# A nanobody against a LytTR family regulator

The starting design is a nanobody modelled against a LytTR family transcriptional regulator from *Eubacterium ventriosum*. It sits across several target strands and their adjoining loops, with its second binding loop, CDR2, at the centre and CDR1 and CDR3 alongside. All structures and effects described here come from computational prediction and evaluation of the interface, not from measurement.

Target sequence: MLELKDGRKIIINSIVYTTFSGHYVTIFMSDGEQIQTRSTQKDFEKMMESFGQLIPSFKGVMVNLEQVDGIEEDRFRMKDGEFVPISRRKYGEVKKQYTDFLMKKLMEKEET

Starting nanobody: EVQLVESGGGLVQAGGSLRLSCVASGITSGHQVRAWYRQPPGNERDWVATIGRFITDYADSVKGRFTVSRDNAKNTLYLQMNSLEPEDTATYYCWDYRNKIWGQGTLVTVSS

Numbering runs sequentially along each chain, without an antibody numbering scheme. Binder Arg53, Phe54 and Ile55 cover a largely aromatic and aliphatic surface, and binder Asp57 forms a salt bridge with target Arg75. Binder Val33 and Tyr97 lie against the strand bearing target Gly81 and Phe83. Each step is compared with the working design, the best so far.

## CDR2 and neighbouring CDR1

Step 1 is Arg53→Lys. The arginine hydrogen-bonds to target Tyr17, rests against Tyr17 and Phe28, and makes a backbone hydrogen bond to Glu82. The variant scores level with the working design and is not kept. Lysine retains the Phe28 and Glu82 contacts but loses Tyr17, while binder Ile55 loses target Arg75. Another long, positive side chain apparently serves about as well.

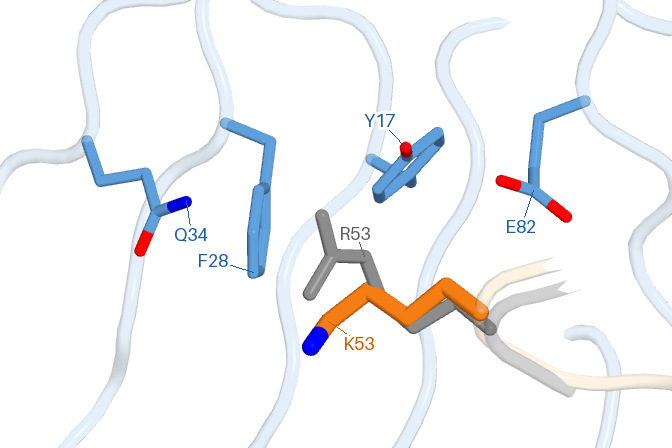
Arg53→Lys beside target Tyr17, Phe28 and Glu82, with the old side chain in gray, the new one in orange and target residues in blue. Each close-up shows one of several predicted models, with close polar atoms joined by dashes; a bond that most other predictions lack is treated as absent in the text.

Step 2, Ile55→Trp, changes a residue lying against target Arg75, Phe83 and Pro85. The variant is predicted to bind far worse. It has no reliable placement on the target, which suggests that the indole is too large for this space.

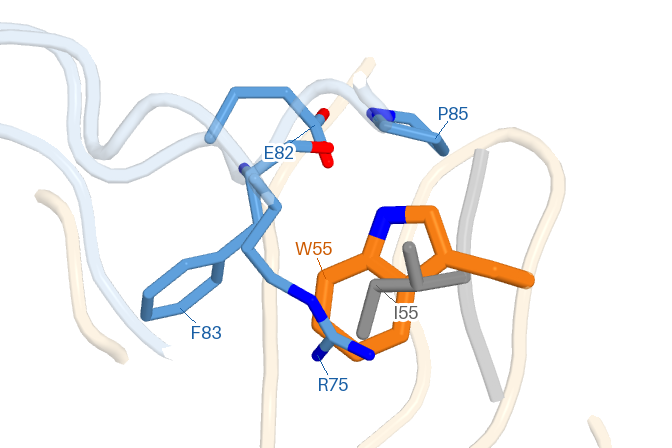
Ile55→Trp, laid onto the earlier design's pose, near target Arg75, Phe83 and Pro85.

Step 3 makes Gln32→Leu in CDR1, where glutamine has no consistent contact with the target. The replacement is expected to help and joins the working design. Leucine makes no consistent contact either, so any benefit is presumably indirect, perhaps through loop shape. In this design, binder Phe54 also touches target Phe58.

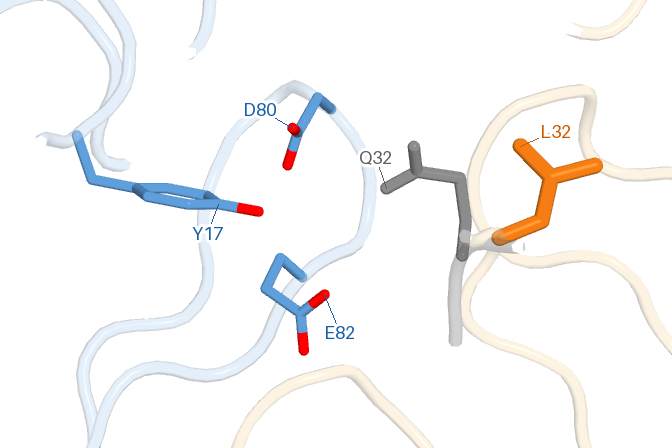
Gln32→Leu with target Tyr17, Asp80 and Glu82.

In step 4, Arg53→Gly removes the side chain that meets target Tyr17 and Phe28. This scores far below the working design. Only the backbone bond to Glu82 remains at this position, and the pose shifts. Binder Arg34 gains target Asp80 and Gly81, while binder Val33 loses Gly81 and Glu82 and Phe54 loses Phe58. The arginine at 53 probably helps hold the nanobody in register.

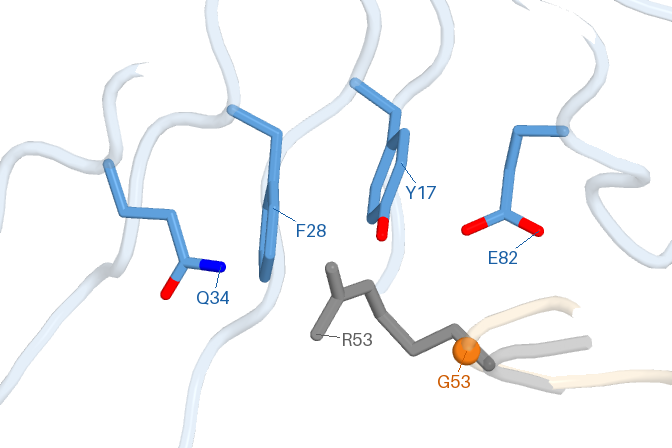
Arg53→Gly near target Tyr17, Phe28 and Glu82.

Step 5 is Phe54→Tyr in CDR2. The phenylalanine sits among target Tyr17, Thr19, Phe58, Val61, Glu82, Val84 and Pro85. Predicted binding is much worse, and the model finds no dependable pose. A hydroxyl needs both room and a hydrogen-bond partner, and this mostly nonpolar site may lack either.

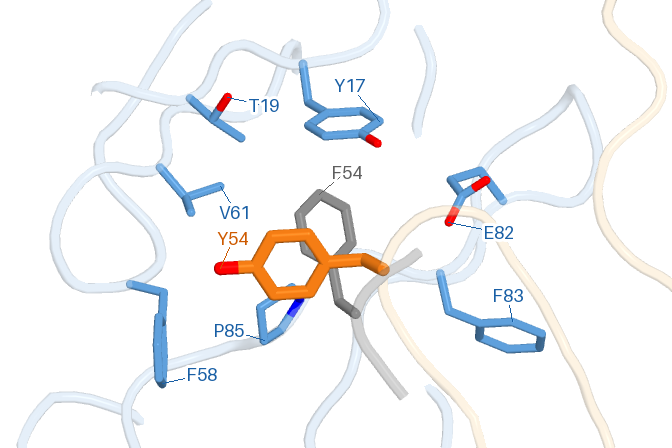
Phe54→Tyr among target Tyr17, Thr19, Phe58, Val61 and Pro85.

Step 6, Arg53→Asn, puts a short amide where arginine spans target Tyr17 and Phe28. It is expected to hurt greatly. Asparagine keeps the hydrogen bonds to Tyr17 and Glu82 but lies against neither ring. Binder Phe54 loses target Phe58, binder Tyr97 loses Phe83, and binder Arg98 moves its hydrogen bond from Ser30 to Asp31. Bonding to Tyr17 is evidently insufficient without arginine's reach or charge.

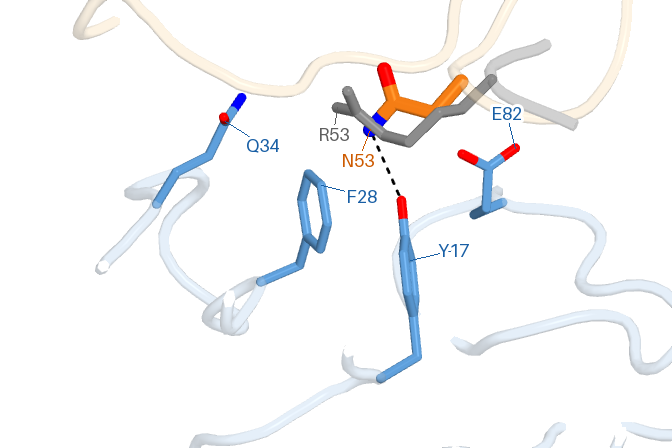
Arg53→Asn near target Tyr17, Phe28 and Glu82.

## The CDR1 edge

Step 7 makes Ser29→Asn, where the binder's serine only grazes target Asp31 and Gly32. Predicted binding is essentially unchanged, and serine stays. Asparagine adds a hydrogen bond to the Gly32 backbone, but at the rim such a bond may merely replace one with water.

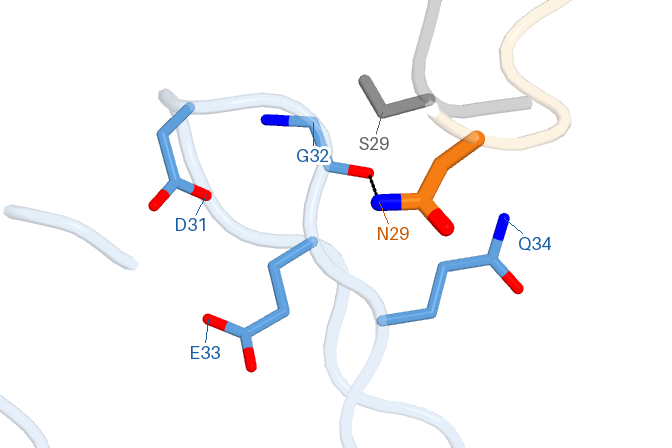
Ser29→Asn beside target Asp31 and Gly32.

Step 8, Ser29→Tyr, offers an aromatic ring at the same lightly touching position. The variant scores on a par with the working design and is set aside. Tyrosine rests on target Gly32 and Glu33, a surface that probably offers little nonpolar area to bury.

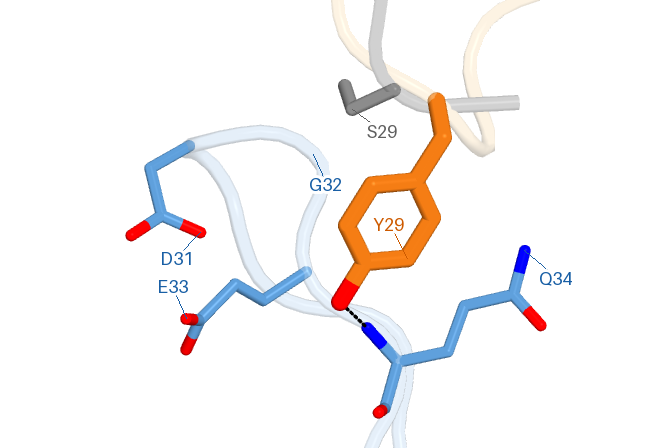
Ser29→Tyr beside target Gly32 and Glu33.

## Around the Gly81–Phe83 strand of the target

Step 9 is Gly52→His in CDR2, where glycine just brushes target Glu82. The variant is predicted to bind far worse. Its position on the target is uncertain. The ring may crowd the strand, or the loop may need a backbone conformation that glycine adopts more easily.

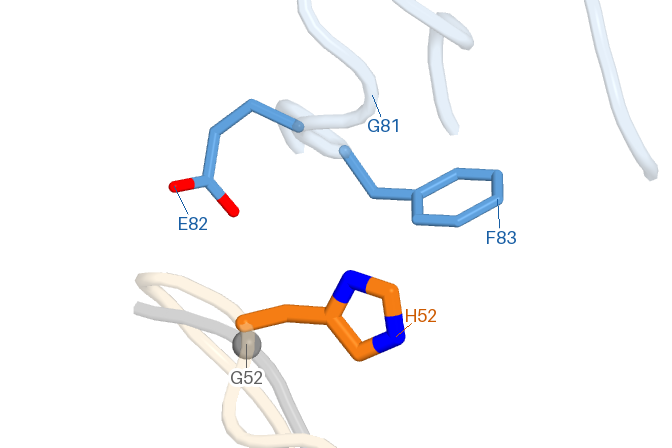
Gly52→His near target Gly81, Glu82 and Phe83.

Step 10, Val33→Ala, trims a CDR1 residue touching target Gly81, Glu82 and Phe83. It scores above the working design and is carried forward with Leu32. Alanine touches only Glu82, so added contact at this position cannot explain the gain. The smaller side chain may let the surrounding surfaces settle together more comfortably.

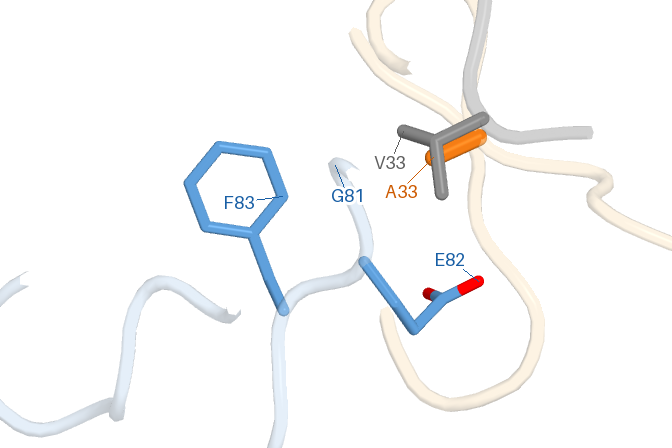
Val33→Ala against target Gly81, Glu82 and Phe83.

## The CDR2 aromatic patch and its rim

Step 11 repeats Phe54→Tyr with Ala33 present and phenylalanine occupying the same site around target Tyr17, Phe58 and Val61. The replacement is again expected to hurt badly. This time a pose is obtained, in which tyrosine keeps most of the neighbours but loses Thr19 and Glu82. A large penalty in both backgrounds suggests that the site itself disfavors the hydroxyl.

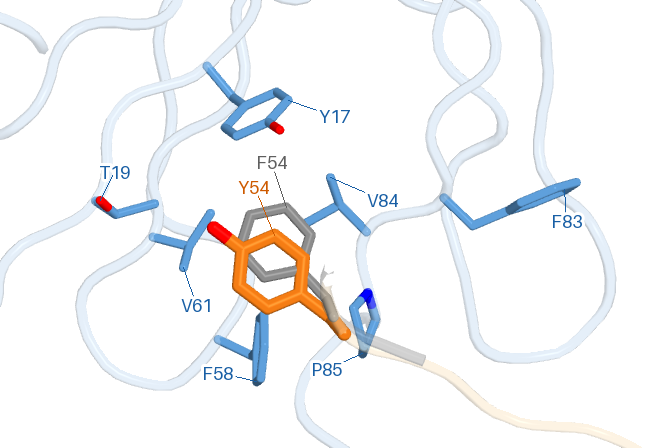
Phe54→Tyr in the Ala33 design, among target Tyr17, Thr19, Phe58, Val61, Val84 and Pro85.

Step 12 is Ser29→Arg, at a serine that now rests against target Gly32. No appreciable change in binding is predicted, so serine remains. Arginine hydrogen-bonds to the backbone of target Asp31 without forming a salt bridge. Like asparagine and tyrosine, it finds a contact that seems to matter little.

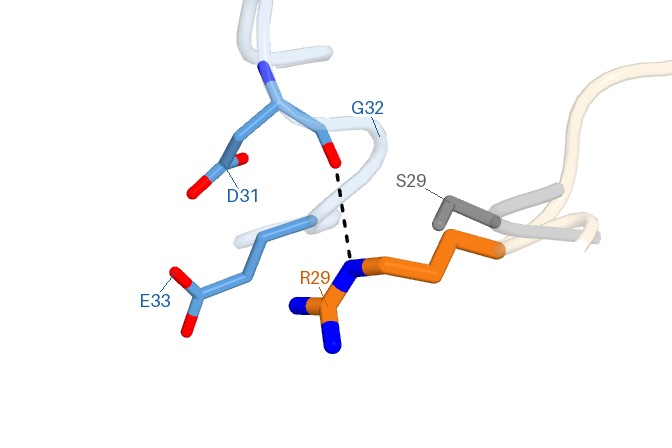
Ser29→Arg beside target Asp31, Gly32 and Glu33.

Step 13, Arg53→Val, puts a short, branched side chain in place of the one contacting target Tyr17 and Phe28. It scores below the working design. Valine keeps the backbone bond to Glu82 and leans on that residue, but reaches neither ring. Across this position, only the long, positive arginine and lysine touch Phe28, which may be why they fare best.

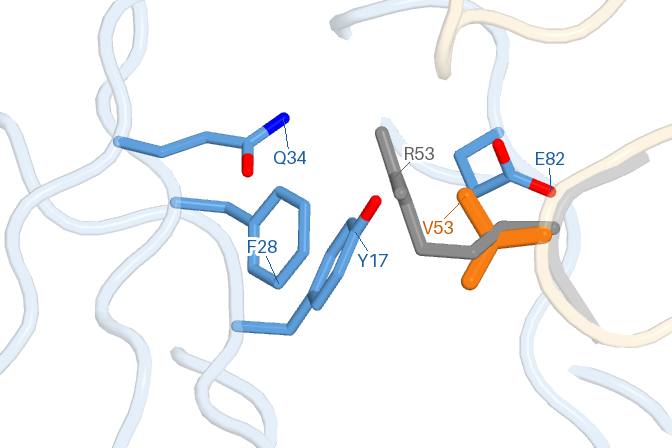
Arg53→Val near target Tyr17, Phe28 and Glu82.

## Target Asp80, Phe83 and the nearby loop

Step 14 makes Arg98→Asn in CDR3. The arginine hydrogen-bonds to the backbone of target Ser30 and lies against Asp80. The variant scores about the same and is not adopted. Asparagine bonds to the Asp80 backbone instead, and binder His31 takes over the bond to Ser30. These gains plausibly offset the loss of arginine's contacts.

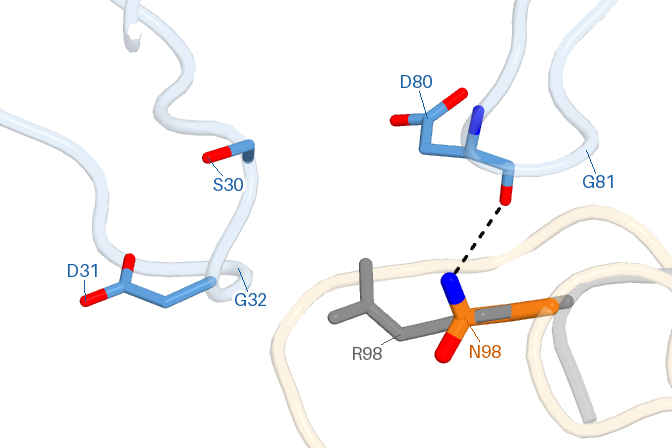
Arg98→Asn near target Ser30 and Asp80.

Step 15, Thr50→Phe, enlarges a CDR2 residue that makes only glancing contact with target Phe83. The variant is predicted to bind worse. The new ring meets Phe83, but binder Tyr97 loses that same partner and binder Arg98 no longer rests on Asp80. The added bulk appears to displace CDR3 from useful contacts.

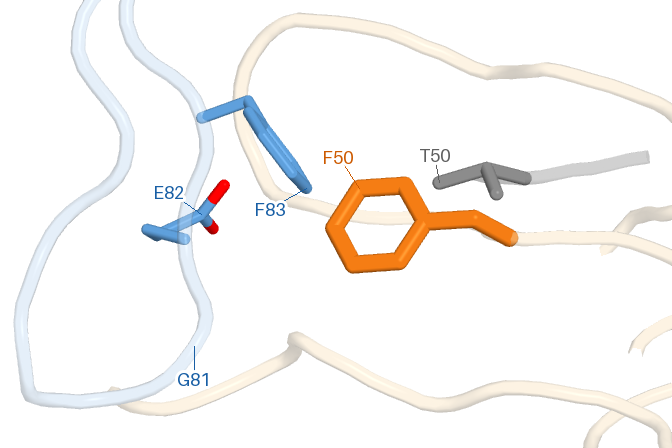
Thr50→Phe beside target Gly81, Glu82 and Phe83.

Step 16 is Arg98→His, again replacing the residue that bridges target Ser30 and Asp80. It is expected to help and enters the working design. As with asparagine, position 98 bonds to the Asp80 backbone and binder His31 bonds to the Ser30 backbone. Histidine also stays nestled against Asp80, which may account for its advantage.

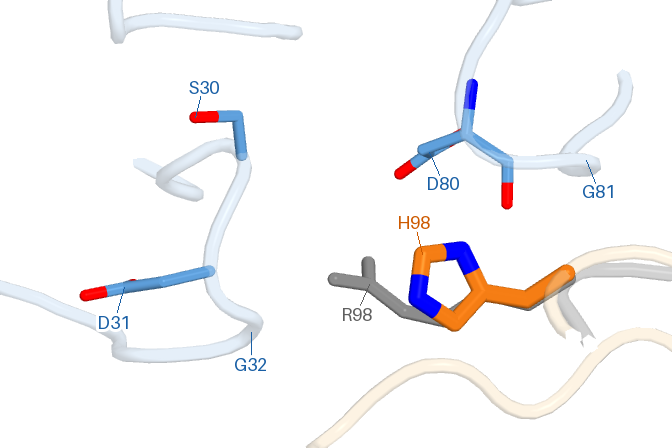
Arg98→His near target Ser30 and Asp80.

## The resulting complex

The best design carries Gln32→Leu/Val33→Ala/Arg98→His. It scores far above the starting design, and its interface is predicted with confidence.

Final nanobody: EVQLVESGGGLVQAGGSLRLSCVASGITSGHLARAWYRQPPGNERDWVATIGRFITDYADSVKGRFTVSRDNAKNTLYLQMNSLEPEDTATYYCWDYHNKIWGQGTLVTVSS

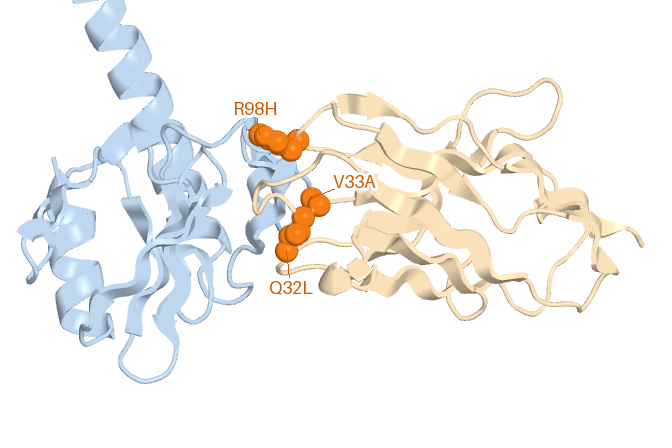
The whole final complex, with the target in pale blue, the binder in pale orange and the side chains that differ from the start as orange spheres.

## What this target wants from a binder

The predictions favor a CDR2 core with a long, positive side chain at 53 reaching target Phe28, phenylalanine at 54 in the nonpolar site around Phe58 and Val61, and isoleucine at 55 against Phe83 and Pro85. Binder Asp57 pairs with target Arg75, and binder Tyr97 covers Gly81 and Phe83, although neither was varied.

Around this core, the predictions favor a small residue at binder position 33, leucine at 32 for reasons the contacts do not reveal, and histidine at 98, where it both bonds to and rests against target Asp80 while binder His31 engages Ser30. Position 29 accepts varied side chains without predicted gain.

They disfavor short side chains at 53, a hydroxyl on the ring at 54, and bulky rings at 50, 52 or 55. A new contact is worth judging together with whatever it displaces.